The target is the invasion associated locus B (IalB) protein from Acuticoccus.

Target sequence: MRSIAALILILFPLSASAQVPQLLQQYGDWEAYRYEANGKTTCYVLTKPKTLAPPNRNHGDVFFFLTTRPGDDVTNEASVLVGYPFAPDSTVTVDIDGREFTMFTKDDGAWVESPADEAQLVAAMRAGSRMTVKGKSARGTETTYTFSLSGVTAGSDRISSGCKN

Starting binder sequence: LSERKKMSDEELRIAIRIITQIIYILQSELEEAEASEANDEERIAYLRSQIEQEEELRDFAYSLLGLPPNPYYSKDYA

Backbone model:
Amino acid sequence: MRSIAALILILFPLSASAQVPQLLQQYGDWEAYRYEANGKTTCYVLTKPKTLAPPNRNHGDVFFFLTTRPGDDVTNEASVLVGYPFAPDSTVTVDIDGREFTMFTKDDGAWVESPADEAQLVAAMRAGSRMTVKGKSARGTETTYTFSLSGVTAGSDRISSGCKN
Amino acid sequence: LSERKKMSDEELRIAIRIITQIIYILQSELEEAEASEANDEERIAYLRSQIEQEEELRDFAYSLLGLPPNPYYSKDYA
């Protein structure tokens, strides 16, 4: 009779190599994540700012990261991502307890160029309680973010020793 | 469209930033491969394909938030 059993296949077109980031643990104000893609594992510990200035502007989603990539022998790479492009050739400054560090910018991101300076920044983050990050947008807005460093030591230790799993 | 589970808006925003970090890493590797005298066309094509896959995933995550691709260039951002 009629009644052909039609198999309705609902296709979800995601690549087999793509994954969603997985929360590992919260450490104070910092959250640790693992991301697996392209046969590589990357772990992050990240936090959002406690304050954003100026208050009447759309900063988008602002995060400060420490990143460990065991396959590339990278440990605790510091970066910040914002929701706007930084001014071309601008720098981001980081202040912890009166110590100042400089980050170069590319699009909506900033990183520390010197491995020695990065190690000193990470050491200051582990010893401090608050961090102030200042940048300049492509529109010319000078931005200021404050971050809690509560939990960054435990989080950075987690991603340095436990990222493989 | 998602294969796994619904993600909260906050989880999507975090995922977008993490995927953006991965895209920057792949772009840096691609720039190095393109500048190399080895002229490894197979590696270059692989890296471009991986960047495209990550960009599509990020665009999909933006769409789940009701946002266009690369939304900060079309909005009143800082």
């Amino acid at each position: 009779m009629r009644s052909i059993a039609a198999l309705i296949l609902i296709l979800f077109p995601l690549s087999a190599s793509a994954q969603v980031p997985q929360l590992l643990q919260q450490y104070g104000d910092w959250e640790a994540y693992r991301y697996e893609a392209n046969g590589k594992t990357t772990c992050y510990v990240l936090t959002k700012p406690k304050t954003l200035a100026p208050p009447n502007r759309n900063h988008g989603d602002v995060f400060f990261f420490l990143t460990t990539r065991p396959g590339d022998d990278v440990t605790n790479e510091a970066s910040v991502l914002v929701g706007y492009p930084f001014a071309p050739d601008s720098t981001v400054t980081v202040d912890i307890d009166g110590r100042e560090f400089t980050m170069f910018t590319k699009d909506d991101g900033a990183w520390v160029e010197s491995p020695a300076d990065e190690a000193q920044l990470v050491a200051a983050m582990r010893a401090g309680s608050r961090m102030t990050v200042k940048g300049k947008s492509a529109r010319g807005t000078e931005t200021t973010y404050t971050f809690s460093l509560s939990g960054v030591t435990a989080g950075s230790d987690r991603i340095s020793s436990g990222c493989k799993n | 469209l998602s294969e796994r589970k619904k993600m909260s808006d906050e989880e999507l925003r975090i995922a977008i930033r993490i995927i953006t970090q991965i895209i920057y890493i792949l772009q840096s590797e691609l720039e190095e491969a393109e500048a190399s005298e080895a002229n490894d066309e197979e590696r270059i094509a692989y890296l471009r394909s991986q960047i495209e896959q990550e960009e599509e995933l990020r665009d999909f995550a933006y769409s789940l938030l009701g946002l266009p691709p690369n939304p900060y260039y079309s909005k009143d951002y800082a």

All structures and binding effects described here are inferred by computation, and none has been measured.

Round 1 makes Y24T in the binder's first helix, and the variant is predicted to bind worse than the starting design, our initial template. Tyr24 lies against the target's Leu81, Lys106, Asp107 and Trp111, and hydrogen-bonds to both the backbone and the side chain of target Asp108. Threonine keeps only the contact with Trp111. Its short, branched side chain probably cannot cover the surface that an aromatic ring spans, and the template keeps Tyr24.

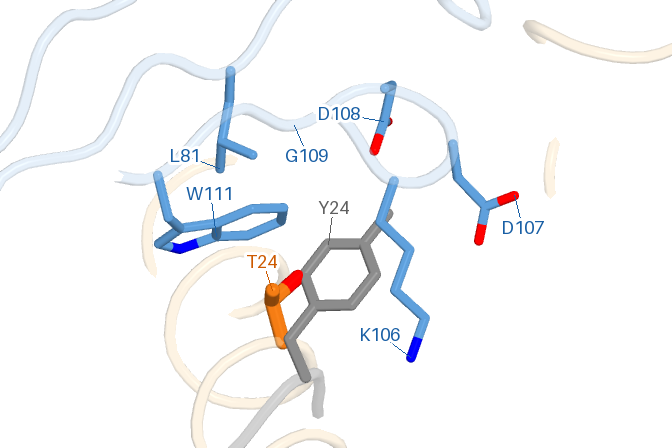
Y24T is shown with the old side chain in gray, the new one in orange, and target residues including Leu81, Asp108 and Trp111 in blue. Throughout, dashed lines are the polar contacts of just the one model drawn; the text goes by what most predictions agree on, which may be fewer bonds.

Round 2 tries I18V in the same helix, which is expected to reduce affinity. Ile18 sits among the target's Pro21, Tyr33, Tyr35, Tyr44 and Leu46. Valine, one carbon smaller, no longer reaches Tyr33 or Leu46. The likely lesson is that a hydrophobic pocket needs enough volume as well as the appropriate chemistry, so isoleucine stays.

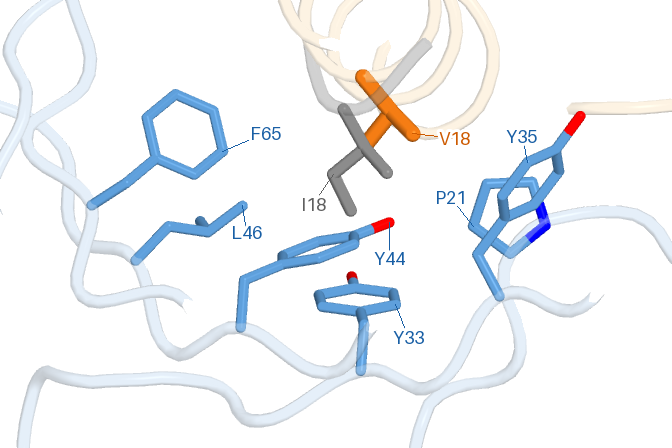
I18V is shown among target Pro21, Tyr33, Tyr35, Tyr44 and Leu46.

In round 3, Y72G changes the loop near the binder's C-terminus, and the design ranks better. Tyr72 rests against target Tyr84 and Pro85, whereas glycine has no lasting contact. Elsewhere, binder Tyr73 picks up target Tyr84 and Asp108, and binder Leu57 meets target Tyr35, although binder Tyr24 loses its contact with target Lys106 and its hydrogen bond to the Asp108 backbone. Glycine's flexibility may let the loop settle with the neighboring tyrosine against the target. Y72G enters the template.

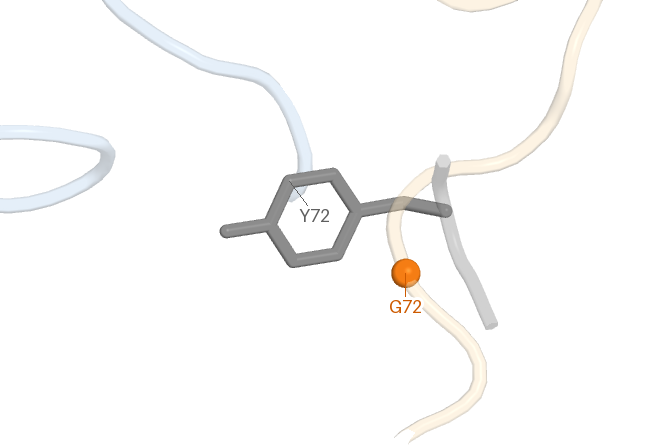
Y72G is shown with the old binder laid onto the new pose and no target residue near enough to draw.

Round 4 places R17W in the first helix; the predicted effect is negative. Arg17 lies along target Phe63 and Leu81, hydrogen-bonds to the backbone of Val82 and forms a salt bridge with Asp108. Tryptophan touches target Phe65, Leu81 and Asp108 without those polar bonds. Binder Ile18 also loses target Tyr33 and Leu46, and binder Thr20 loses target Leu81, suggesting that the rigid, bulky ring disturbs the seating of the helix. The mutation is dropped.

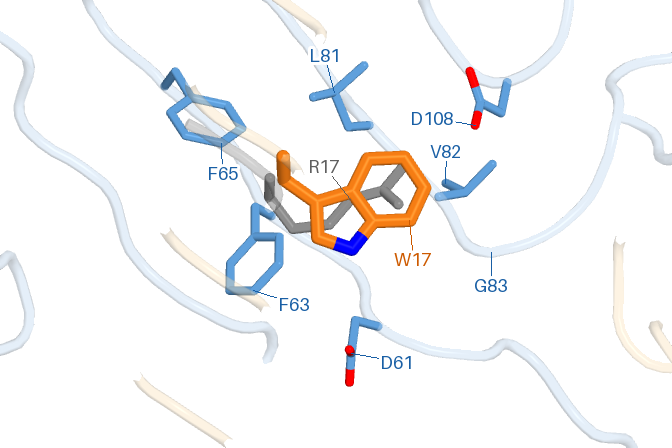
R17W is shown beside target Phe63, Phe65, Leu81, Val82 and Asp108.

With I14Y, the round 5 variant is expected to be a far weaker binder than the template. Ile14, in the first helix, nestles against target Tyr33 and Phe63. Tyrosine keeps Phe63 but trades Tyr33 for contact and a hydrogen bond with target Lys48. New contacts appear farther along the binder, while others disappear, including the salt bridge from binder Arg13 to target Asp61 and the contact of binder Gln21 with target Tyr44. A long, polar-tipped ring may fit here only by shifting the binder, and Ile14 is retained.

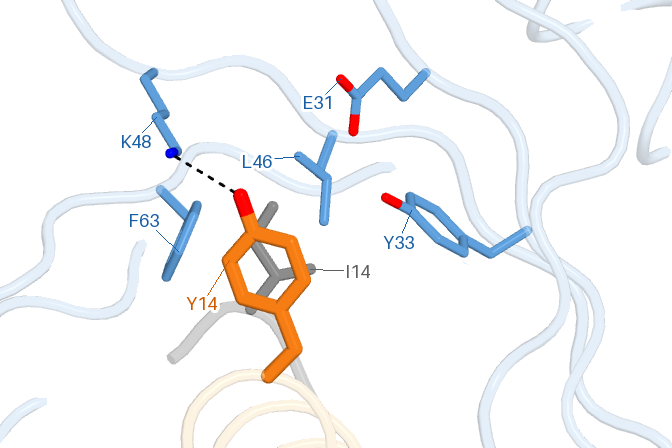
I14Y is shown with target Tyr33, Leu46, Lys48 and Phe63.

Round 6 introduces R4K in the binder's N-terminal loop and ranks about the same as the template. Arginine has no consistent partner, while lysine touches target Ile8, outside the main binding site. The positive charge is preserved and the added contact seems to count for little, so the template is unchanged.

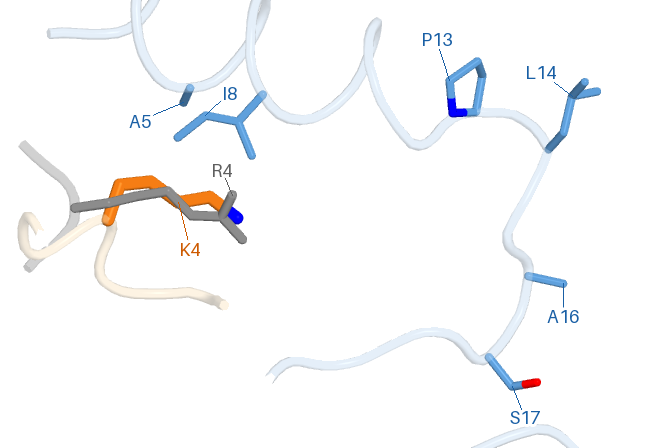
R4K is shown near target Ala5, Ile8, Pro13 and Leu14.

Round 7 brings I25L to the first helix, with essentially no predicted effect on binding. Both isomers lean against target Arg69. Nearby, binder Gln21 gains target Phe65 and Leu81, but it and binder Ile22 lose target Tyr44. These exchanges may simply balance, and Ile25 stays.

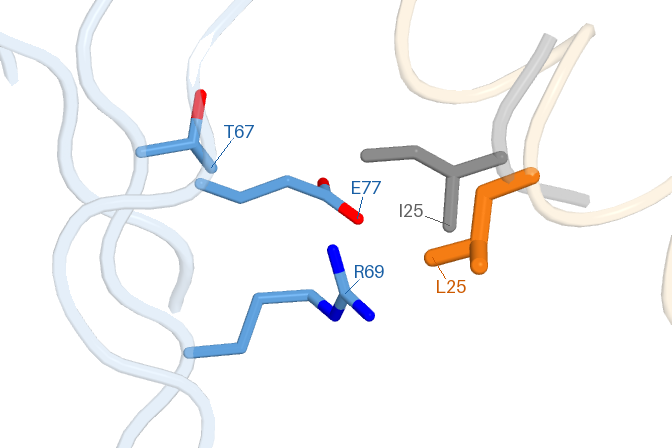
I25L is shown next to target Thr67, Arg69 and Glu77.

In round 8, the first-helix mutation Q21L is expected to enhance affinity. Gln21 touches target Tyr44 and hydrogen-bonds to Ser79 and Trp111. Leucine gives up those bonds and fits against the target's Tyr44, Phe65, Leu81 and Trp111. Burying an amide means stripping away its water, a cost that hydrogen bonds do not always repay. A nonpolar side chain plausibly suits this largely aromatic patch better, and Q21L joins Y72G in the template.

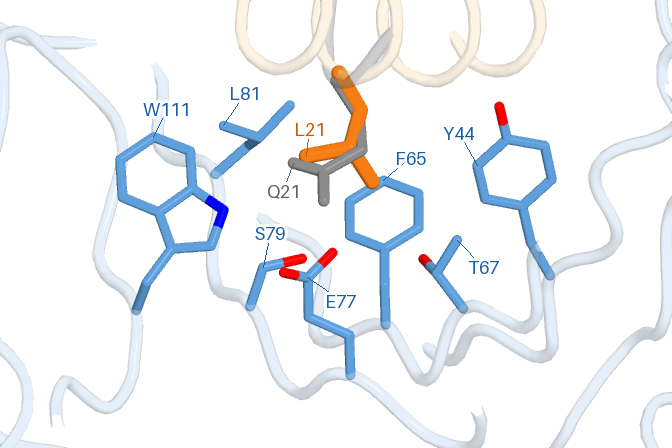
Q21L is shown among target Tyr44, Phe65, Ser79, Leu81 and Trp111.

Round 9 tests Q27Y, farther along that helix, and the variant is predicted to bind about as well as the template. Gln27 only grazes target Lys106, and tyrosine finds no stable contact. A larger side chain apparently offers little at the margin of the interface, and it is not adopted.

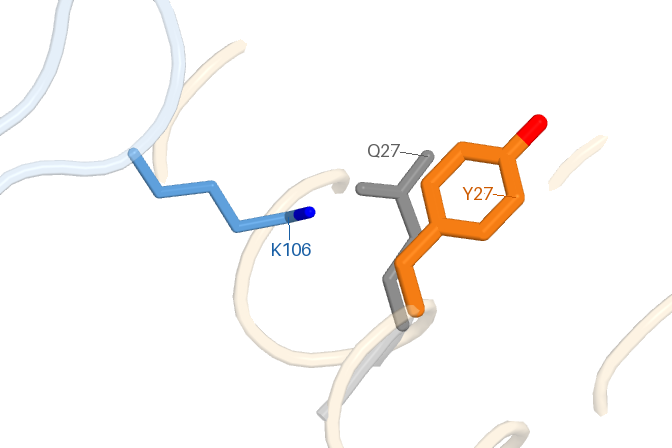
Q27Y is shown with target Lys106.

Round 10 makes R17G, and the predicted effect is positive. In the template, Arg17 hydrogen-bonds to the backbones of target Asp61 and Val82, pairs with Asp108 and lies against Phe63 and Leu81. Glycine merely brushes target Phe63, Phe65 and Leu81. Binder Tyr24 also loses target Asp107, binder Leu57 loses target Gln19, and binder Glu10 comes near the like charge of target Glu31.

These contacts do not explain the gain. Taken with R17W, the result may mean that space is tight here and that a large side chain costs more than its interactions return. R17G is carried forward.

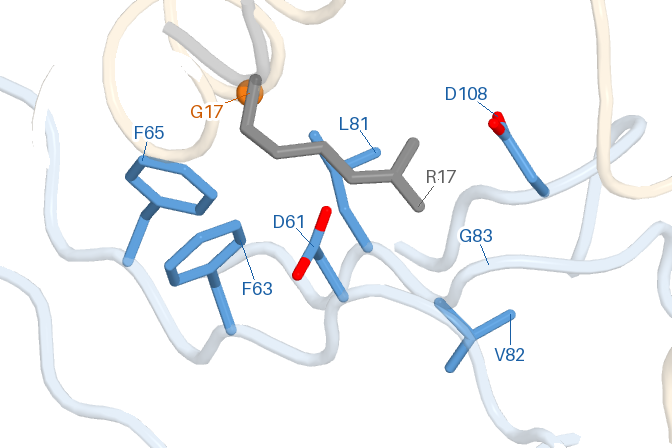
R17G is shown beside target Asp61, Phe63, Phe65, Leu81, Val82 and Asp108.

For round 11, I22V in the first helix leaves the ranking about where it was. Isoleucine and valine both contact target Tyr35. Compare binder position 18, where the same trimming sheds contacts: here the extra carbon appears dispensable. The template keeps Ile22.

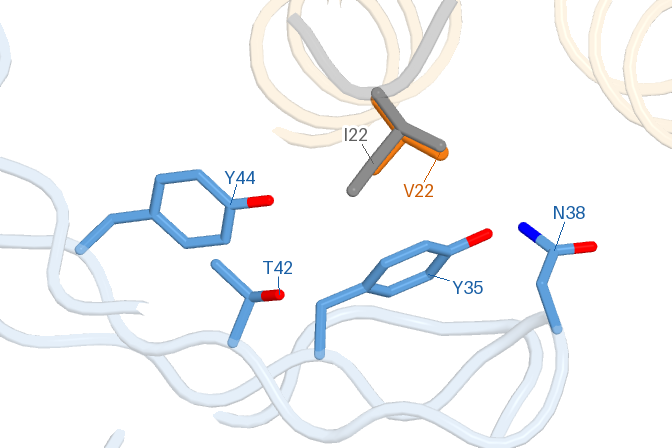
I22V is shown with target Tyr35, Asn38, Thr42 and Tyr44.

Round 12 puts I22N at the same position, and the predicted effect is neutral. Asparagine preserves the contact with target Tyr35 and adds a hydrogen bond to target Asn38, while the backbone of binder Tyr77 gains one to target Arg57. The new bonds may only replace those otherwise made with water. The position seems tolerant, and the template does not change.

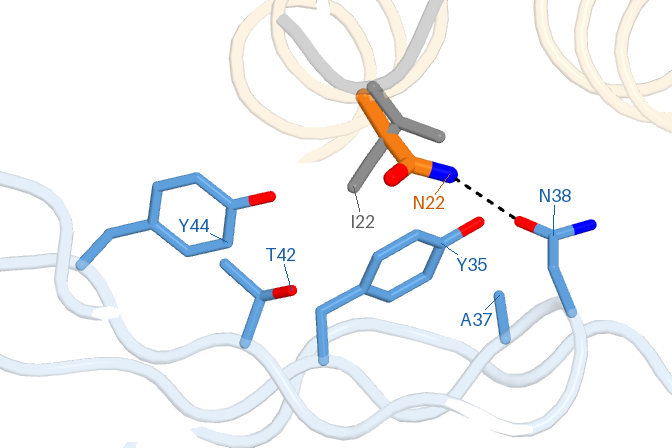
I22N is shown near target Tyr35, Ala37, Asn38 and Tyr44.

With Y24F in round 13, the design is expected to be neither a stronger nor a weaker binder. Removing the hydroxyl eliminates hydrogen bonds to the backbones of target Lys106 and Asp108 and to the Asp108 side chain. The ring still contacts target Leu81, Lys106 and Trp111, and adds Asp107 and Gly109. Set beside Y24T, this suggests that the ring matters more than the hydroxyl. Tyr24 remains in the template.

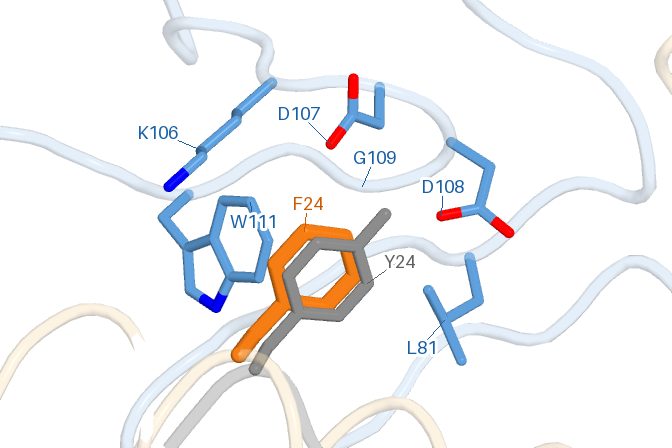
Y24F is shown among target Leu81, Lys106, Asp107, Asp108, Gly109 and Trp111.

Round 14 introduces L57D in the binder's second helix and ranks roughly level with the template. Leucine makes only glancing contact with target Ala18 and Tyr35, as aspartate does with Ala18 and Gln19. A charge is probably tolerated because so little of this side chain is buried against the target. Leu57 is kept.

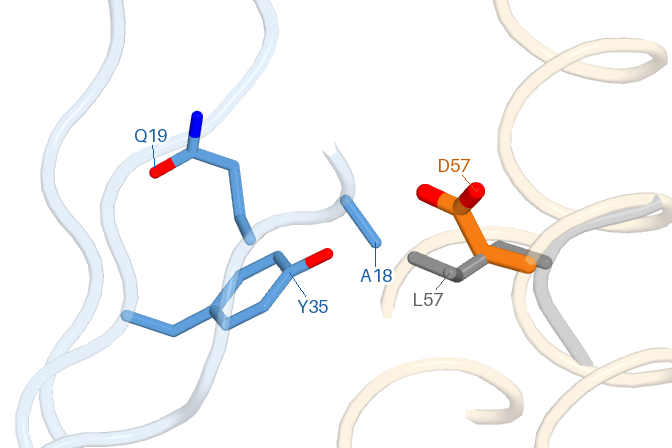
L57D is shown near target Ala18, Gln19 and Tyr35.

Round 15 tries E54A, also in the second helix, and predicted affinity is about unchanged. Glu54 hydrogen-bonds to target Tyr35, while alanine has no persistent partner. The bond seems to contribute little, perhaps because water can satisfy the tyrosine equally well. The template stands.

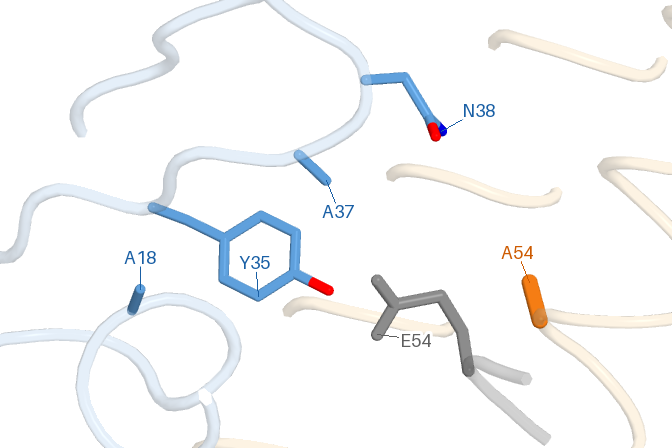
E54A is shown with target Ala18, Tyr35, Ala37 and Asn38.

The best design of the series carries R17G, Q21L and Y72G. It ranks far better than the starting design, and its interface is predicted with confidence.

Final binder sequence: LSERKKMSDEELRIAIGIITLIIYILQSELEEAEASEANDEERIAYLRSQIEQEEELRDFAYSLLGLPPNPGYSKDYA

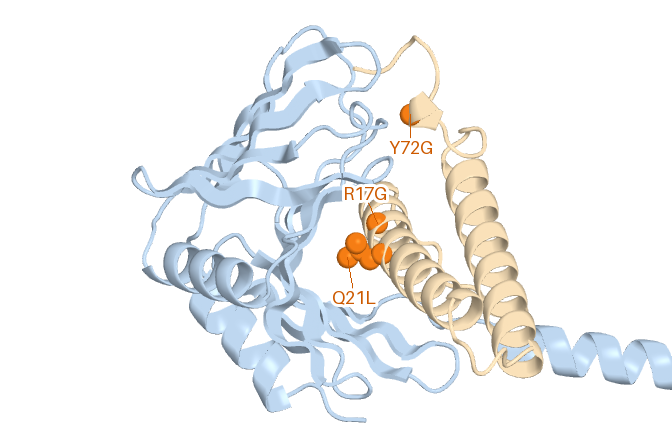
The whole final complex is shown with the target in pale blue, the binder in pale orange, and the side chains that differ from the start as orange spheres.

Against this target, the predictions favor a helix that lays well-fitted nonpolar side chains across the target's strands, with binder positions 14, 18, 21 and 24 carrying the interface. Isoleucine suits position 14, against target Tyr33 and Phe63, and position 18, among target Pro21, Tyr33, Tyr35 and Tyr44. Leucine is preferred to glutamine at 21, facing target Tyr44, Phe65 and Leu81. Position 24 calls for an aromatic ring, tyrosine or phenylalanine, against target Leu81, Lys106 and Trp111. Salt bridges from binder Glu10, Arg13, Glu29 and Glu31 flank this core in the model, though no mutation tests them directly.

Glycine is the favored residue among those tried at binder positions 17 and 72, while the substitutions at 4, 22, 25, 27, 54 and 57 make little difference. The predictions argue against tyrosine at 14, tryptophan at 17, and shrinking to valine at 18 or threonine at 24. Overall, they reward a close nonpolar fit in the core more reliably than an added hydrogen bond.